The target was a CoA-binding domain-containing protein from an Ignavibacteriales bacterium.

Target sequence: MRSYMKTVSKAQIDNFMSQKKIAIVGFSRNPKDFTRNLSKDLSVRGYELYPVNPNANEIEGKKCYSNVNSIEDEINAAMIFTKGETLSANLDEAVNKGIKNIWLNFDQKFSSDVITKIEKYEKQGTNVIHGFCPYMFIEDPQFFHKAHRFFKKLFGSFPG

The starting design was a helical minibinder of 81 residues: SREIAMMVGEYTYRFMRRFAGVELAMEFYNLFQEKGEDKAREVGYEFYKILDKYMNGLYKSDEEVKEKLIEFYEKVVRILN

Structure prediction before any mutation:
Amino acid sequence: MRSYMKTVSKAQIDNFMSQKKIAIVGFSRNPKDFTRNLSKDLSVRGYELYPVNPNANEIEGKKCYSNVNSIEDEINAAMIFTKGETLSANLDEAVNKGIKNIWLNFDQKFSSDVITKIEKYEKQGTNVIHGFCPYMFIEDPQFFHKAHRFFKKLFGSFPG
Amino acid sequence: SREIAMMVGEYTYRFMRRFAGVELAMEFYNLFQEKGEDKAREVGYEFYKILDKYMNGLYKSDEEVKEKLIEFYEKVVRILN
């Protein structure tokens, strides 16, 4: 992603994370997927999650919504993990439903169409978060060892 | 690769958040994004010096770690701008 977009602030993150009900758009049927692990970690932390996947009615015995519009509860936050034109459509759907806090998939470059929509929706008052992984705001007790292992693998050990 | 750059950024961010505060960590990460793998590896190596020293118990306090992270961030600004 180019440097044309507004930087995300701490206030934007705090506003999003204050929402207790979160739609997870692009919720995977694969139990090893990122969206599955993230949802478990958010649920443990007290968030009520609404999985959205048009290809499933149920995942692990829990309701899965076909789209954000089918969610009956009042909801004001969505994380969108779809890509490309699907992401563009899902962003429109969330905004049109009245969702004011939207966290976009951090693992992609956005098309010019999506960037234009982000700018448009931000001007209209939507809190749009991009460029950050949600895990960056969740504690990991094994972080130091994981990080050290990663960098050691990447650069080698320093001479003793 | 893009995956390596992302991991460098996320791990550096998390360490900075822990010791230097979330605001500086977010400033780092916003600047770090989309700078390419060569720049990401350069930043990652400078960070790794701090991480490795920390993991070996060679800082005398969290305040010293924070001081080194502020110095690191000033260097990052010069590398990436």
């Amino acid at each position: 992603m180019r440097s044309y977009m507004k930087t995300v602030s701490k206030a934007q993150i705090d506003n999003f994370m204050s929402q207790k009900k979160i739609a997870i758009v692009g919720f995977s049927r694969n139990p090893k997927d990122f969206t599955r692990n993230l949802s478990k970690d958010l649920s443990v932390r007290g968030y009520e999650l609404y999985p959205v996947n048009p290809n499933a009615n149920e995942i692990e015995g829990k309701k899965c919504y076909s789209n954000v519009n089918s969610i009956e509860d009042e909801i004001n936050a969505a994380m969108i993990f779809t890509k490309g034109e699907t992401l563009s459509a899902n962003l429109d759907e969330a905004v049109n439903k009245g969702i004011k806090n939207i966290w976009l998939n951090f693992d992609q470059k956005f098309s010019s169409d999506v960037i234009t929509k982000i700018e448009k929706y931000e001007k209209q008052g939507t809190n749009v978060i991009h460029g950050f992984c949600p895990y960056m705001f969740i504690e990991d007790p094994q972080f130091f060892h994981k990080a050290h292992r990663f960098f050691k693998k990447l650069f080698g050990s320093f001479p003793g | 690769s893009r995956e390596i750059a992302m991991m460098v950024g996320e791990y550096t961010y998390r360490f900075m958040r822990r010791f230097a505060g979330v605001e500086l960590a977010m400033e780092f990460y916003n600047l770090f994004q989309e700078k390419g793998e060569d720049k990401a590896r350069e930043v990652g190596y400078e960070f790794y010096k701090i991480l490795d020293k920390y993991m070996n118990g060679l800082y005398k306090s969290d305040e010293e770690v924070k001081e080194k992270l502020i110095e690191f961030y000033e260097k990052v600004v010069r590398i990436l701008n």

The site lay mostly near the target's C-terminus, where helices presented a hydrophobic surface including M136, F137, F143, F144, F150, F151 and F155. Around it were the target's loop residues F106, D107, G131, F132 and F158, and an N-terminal stretch near K10. All structures and binding outcomes here were computed, and none was tested by experiment.

The first design combined Y11E in binder helix 1 with M26I in helix 2. Y11 had rested against target F143, K146, A147, F150 and F151, and M26 against target V8, S9, K10, I13, F132 and F137. All told, the variant was predicted to bind more weakly than the start. It could not be placed reliably on the target, so no contacts showed which edit was responsible.

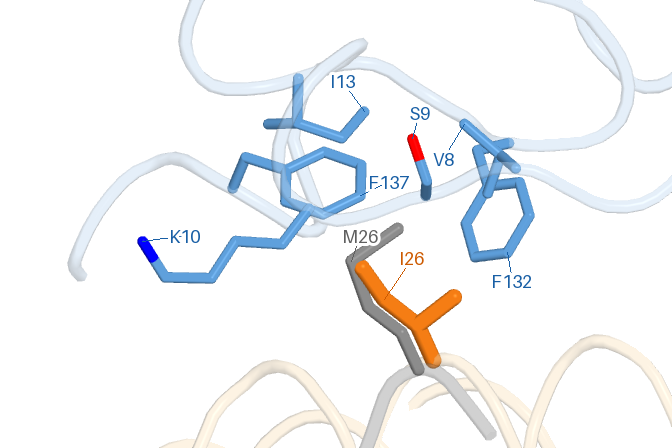
Binder edit M26I, with the old side chain in gray, the new one in orange, and target V8, S9, K10, I13, F132 and F137 in blue. Dashes in these pictures mark polar contacts in a single prediction; some don't hold up in repeat predictions, and the text doesn't count them.

The next design made M6I in helix 1 and D52A in helix 3. M6 had touched target F106 and D107, while D52 had hydrogen-bonded to target H148 and touched F158. In the presence of these edits, predicted binding appeared unaffected, and the start was retained. I6 made no lasting contact and A52 kept only F158, which suggested that the lost interactions contributed little.

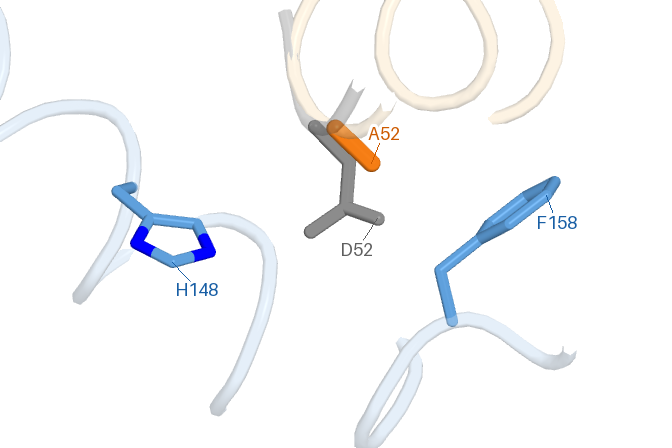
Binder edit D52A with target H148 and F158.

R17L and G44E followed. R17, in helix 1, had hydrogen-bonded to the backbone of target M136, and G44, in helix 3, had grazed target F151 and F155. It seemed from the prediction that this variant bound less strongly than the start. No dependable binding arrangement emerged. Losing the hydrogen bond or forcing a carboxylate against aromatic rings could each have been costly.

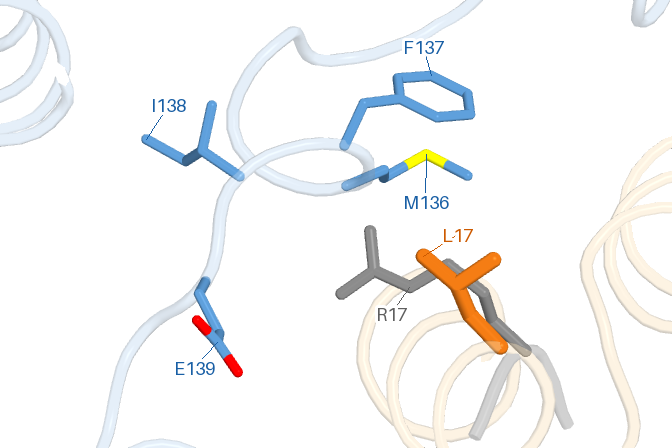
Binder edit R17L with target M136, F137, I138 and E139.

Another design paired N30E in helix 2 with K49H in helix 3. N30 had touched target T7 and F132 and hydrogen-bonded to the backbone of target V8, while K49 had leaned on target F158. The modelled interaction was essentially unaffected, so neither edit was kept. E30 held only T7, H49 stayed on F158, and binder R41 reached target F155. The hydrogen bond from N30 looked dispensable.

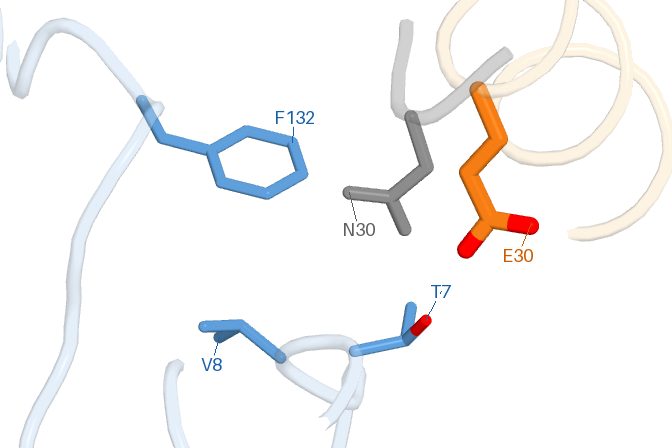
Binder edit N30E with target T7, V8 and F132.

E10M changed a helix 1 residue lying against target M136, and V22D a helix 2 residue touching target K10. With both on the binder, predicted binding rose sharply, and this became the best design so far. M10 touched target C133 as well as M136, D22 stayed beside K10, and binder Y29 gained a hydrogen bond to the backbone of target G131. Methionine plausibly suited the nonpolar patch better than glutamate, while aspartate complemented the lysine's charge. Neither edit was tested alone, and both were carried forward.

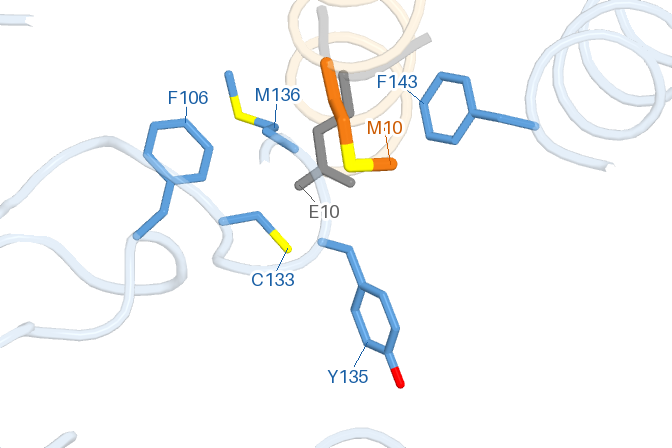
Binder edit E10M with target F106, C133, Y135, M136 and F143.

On that background came Y13M and K49E. Y13, in helix 1, had covered target M136 and F137, and K49 had touched target F158. All told, the variant was predicted to bind more weakly than the best design so far. M13 kept both partners and added target F132, and E49 stayed on F158, so the contacts did not explain the decline. The missing ring or the reversed charge might have mattered.

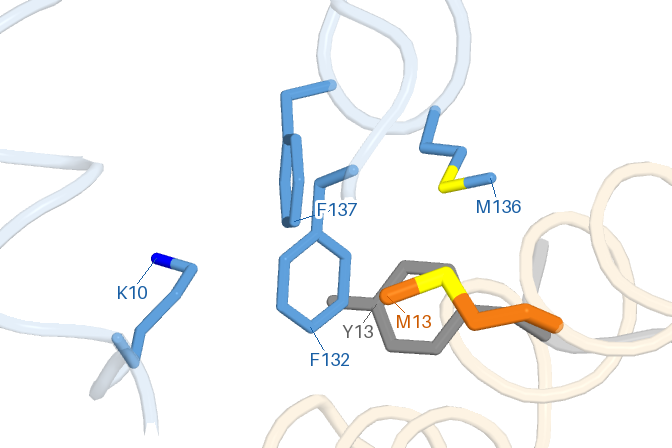
Binder edit Y13M with target K10, F132, M136 and F137.

D22E lengthened the acid beside target K10, and E37Y altered a binder loop residue with no persistent target contact. With these edits present, computed binding appeared unchanged, and neither was adopted. E22 still touched K10, Y37 found no steady partner, and binder R17 gained a salt bridge to target E139. Either acid seemed acceptable at position 22.

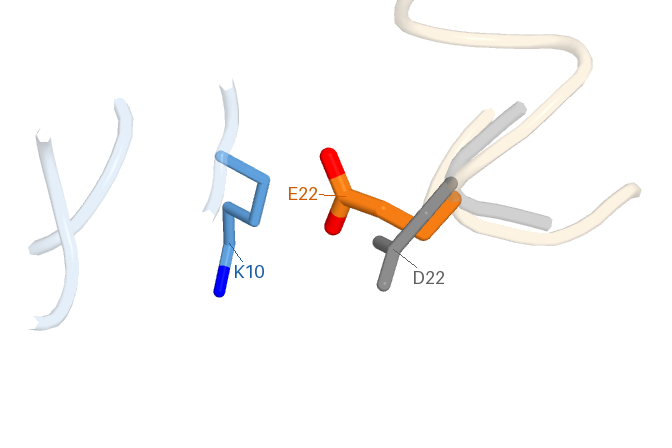
Binder edit D22E with target K10.

Y48Q and L51R were made together in helix 3. Y48 had touched target F151, K152, F155 and F158 and hydrogen-bonded to the backbone of G156. L51 had sat against target A147, H148 and F151. In the prediction, the variant seemed to bind far less strongly than the best design so far. The binder shifted to a different placement, with Q48 on target F132 and hydrogen-bonded to the C133 backbone, and R51 on target F155. Polar and charged side chains probably could not sustain the original hydrophobic packing.

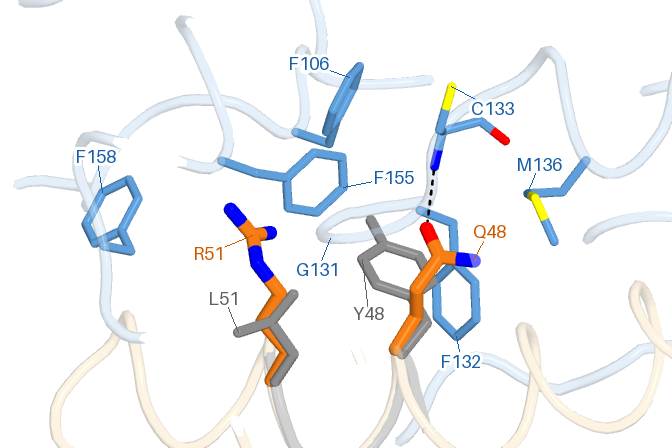
Binder edits Y48Q and L51R, with the old binder overlaid on the new placement, near target F132, C133, M136, F155 and F158.

The next design carried M26L and L51F. M26 had been touching target S9 and F132, and L51 target A147, H148 and F151. The predicted interaction suffered. L26 traded S9 for target K10, and F51 added target F144, but binder F19 lost F144 and binder V8 lost F151. The rigid ring may have displaced its neighbours, or branched leucine may have fitted position 26 less well than methionine.

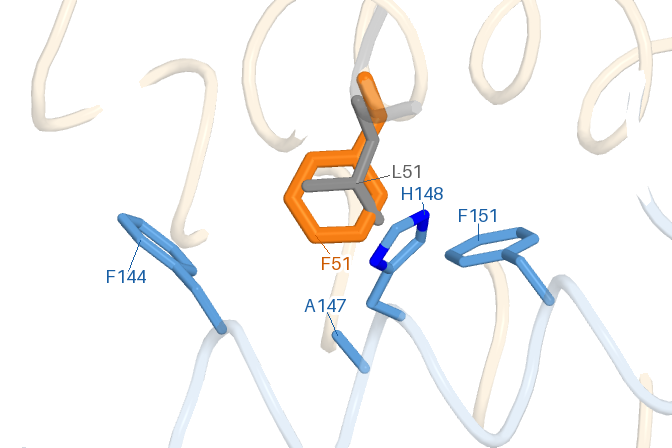
Binder edit L51F with target F144, A147, H148 and F151.

In helix 3, R41Y replaced a residue touching target L154, and Y45I one touching target F155 and F158. These edits left predicted binding flat against the best design so far and were set aside. Y41 reached both L154 and F155, while I45 kept the old tyrosine's partners. Position 45 apparently needed no ring, at least with tyrosine at 41.

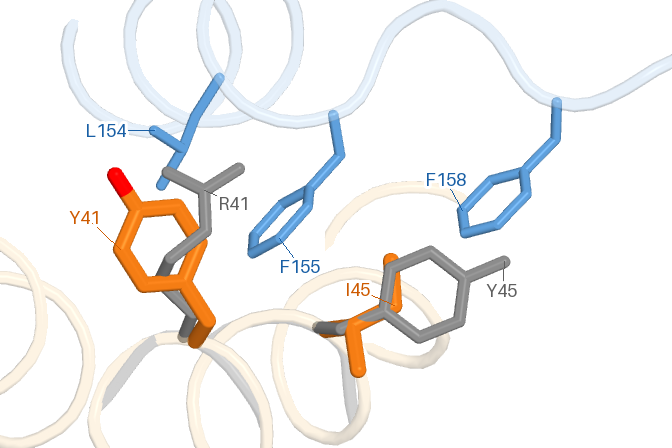
Binder edits Y45I and R41Y with target L154, F155 and F158.

R2H was then paired with L51V. Binder R2, in helix 1, had hydrogen-bonded to the backbone of target F106, touched Q108 and sat near the like-charged K109. L51 had met target A147, H148 and F151. All told, the variant was predicted to bind no differently, and it was not kept. H2 only brushed target D107, and V51 retained just F151. Relief of charge repulsion might have offset the reduced packing.

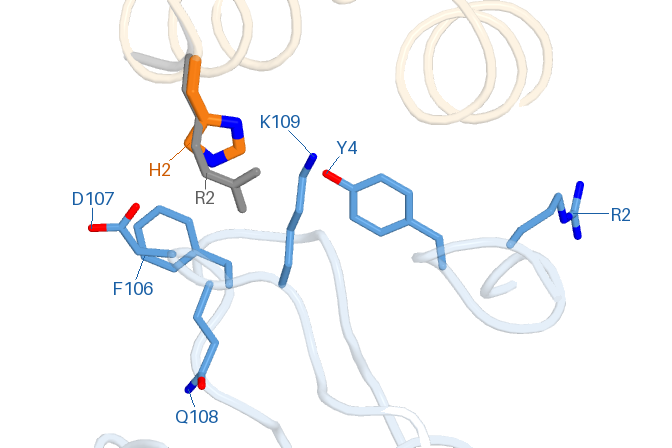
Binder edit R2H with target F106, D107, Q108 and K109.

D52E and M55L both fell in helix 3. D52 had hydrogen-bonded to target H148 and touched F158, and M55 had lain against target F144, H145 and H148. In their presence, modelled binding appeared unaffected, and the best design so far stood. E52 reproduced the aspartate's contacts and L55 lost only H145, so these conservative edits probably preserved the chemistry that mattered.

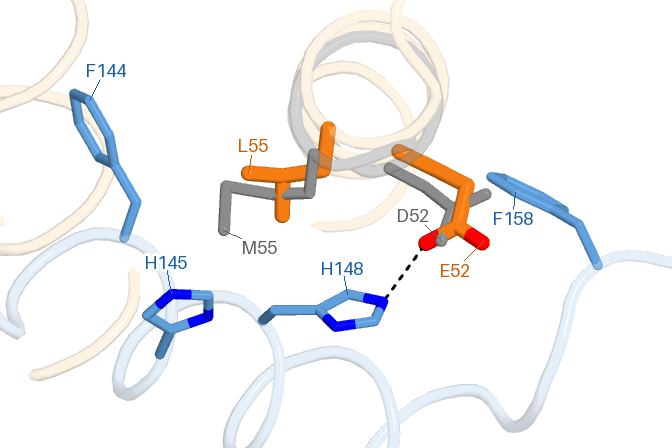
Binder edits M55L and D52E with target F144, H145, H148 and F158.

Another design joined Y29E to L51M. Y29, in helix 2, had touched target G131, F132 and M136 and hydrogen-bonded to the G131 backbone, while L51 had touched target A147, H148 and F151. It seemed from the model that the variant bound far less strongly than the best design so far. E29 lost G131 entirely, whereas M51 kept leucine's partners and added target F144. A charge in place of the ring against F132 and M136 was the likelier cause.

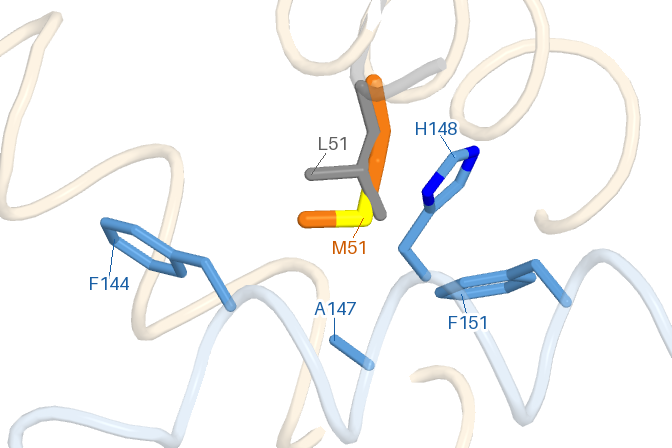
Binder edit L51M with target F144, A147, H148 and F151.

L51M was also tried with Y11E. Y11 had spanned target F143, K146, A147, F150 and F151, and L51 had shared A147 and F151 and touched H148. The predicted interaction benefited, and both edits entered the best design so far. E11 kept F143, A147 and F151, M51 again added target F144, and binder F15 and Y54 gained target F143 and F144, respectively. Flexible methionine may have improved packing among these rings, though neither edit was isolated. In hindsight, the result pointed to M26I and Y29E as the likelier liabilities in the earlier pairings.

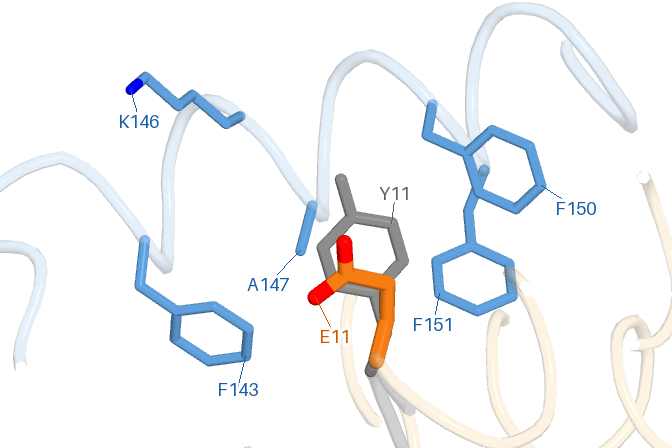
Binder edit Y11E with target F143, K146, A147, F150 and F151.

R2A and Y29K were made on this new background. Binder R2 had now formed a salt bridge with target D107, and Y29 had still bonded to the target G131 backbone and touched F132 and M136. With these edits on the binder, predicted binding fell steeply. A2 lost the salt bridge, while K29 kept the tyrosine's contacts, including its hydrogen bond. Since R2H had been tolerated earlier, the missing ring at 29 was a plausible cause, although the salt bridge could also have counted.

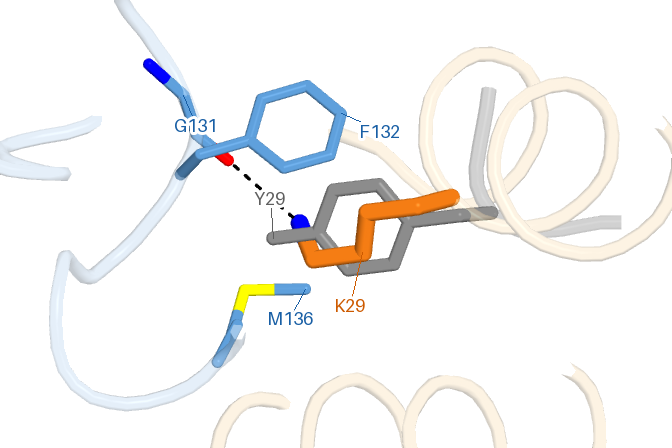
Binder edit Y29K with target G131, F132 and M136.

M6Y enlarged a helix 1 residue touching target F106 and D107, and F47I shrank a helix 3 residue touching target F151. All told, the variant was expected to bind more weakly than the best design so far. Y6 kept only F106, I47 stayed on F151, and binder M51 lost target F144. Because M6I had shed its contacts without evident cost, looser packing around position 47 seemed the better explanation.

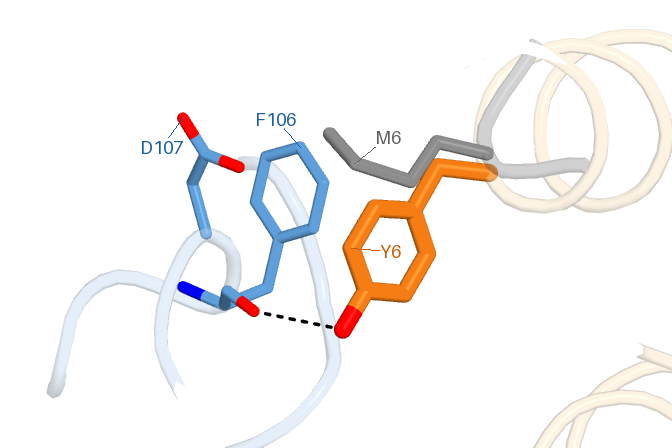
Binder edit M6Y with target F106 and D107.

Y29F was combined with K49E. Y29 had hydrogen-bonded to the target G131 backbone and rested on F132 and M136, while K49 had only skimmed target F158. In the presence of these edits, predicted binding appeared diminished. F29 kept the packing but lacked the hydroxyl for the hydrogen bond, E49 had no stable contact, and binder M51 lost target F151. The hydroxyl probably helped, but K49E had also appeared in another weaker design and could have shared the blame.

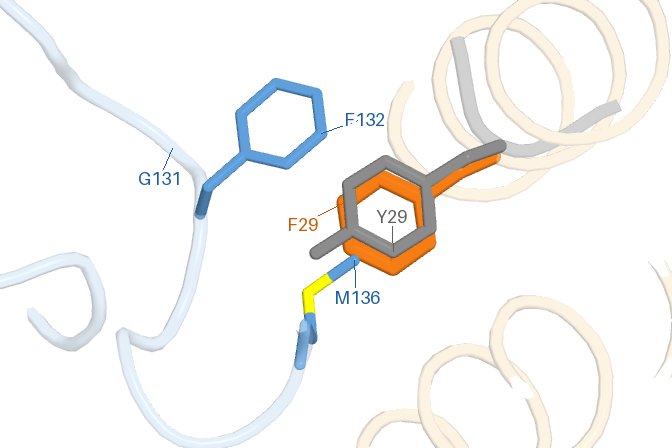
Binder edit Y29F with target G131, F132 and M136.

The best design overall carried E10M, Y11E, V22D and L51M. Its interface was modelled with confidence, and it was predicted to bind far better than the start.

Final sequence: SREIAMMVGMETYRFMRRFAGDELAMEFYNLFQEKGEDKAREVGYEFYKIMDKYMNGLYKSDEEVKEKLIEFYEKVVRILN

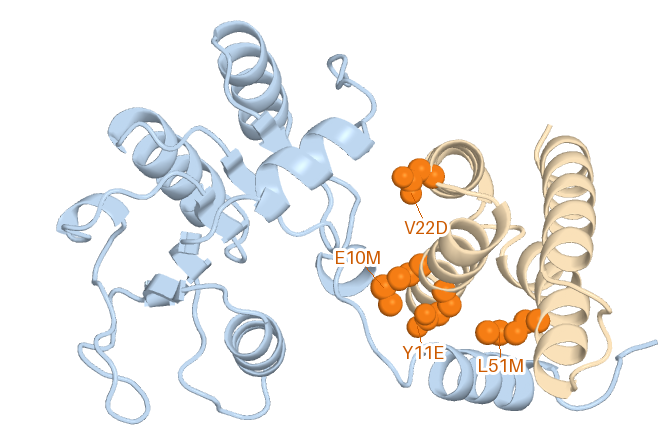
The whole final complex, with the target in pale blue, the binder in pale orange and the side chains that differ from the start as orange spheres.

The predictions favored a broad hydrophobic binder face with a few well-placed polar groups. On helix 1, that meant methionine at 10 against target C133 and M136, with Y13 and R17 retained nearby, while position 11 accepted glutamate. On helix 2, it meant an acid at 22, where aspartate formed a salt bridge with target K10 in the final design, and methionine at 26. Tyrosine at 29 offered both a ring for target F132 and M136 and a hydroxyl for the G131 backbone. On helix 3, the favored set was aromatic residues at 47 and 48 against target F151, with methionine at 51 reaching target F144. Binder positions 30, 37, 41, 45, 52 and 55 tolerated the edits tried.

The predictions disfavored designs that replaced binder Y29 or put polar side chains at 48 and 51 together. Branched residues at 26, glutamate at 44 or 49, and loss of Y13, R17 or F47 also accompanied weaker predicted binding. Because every design changed two positions at once, each of these single-residue preferences remained an inference.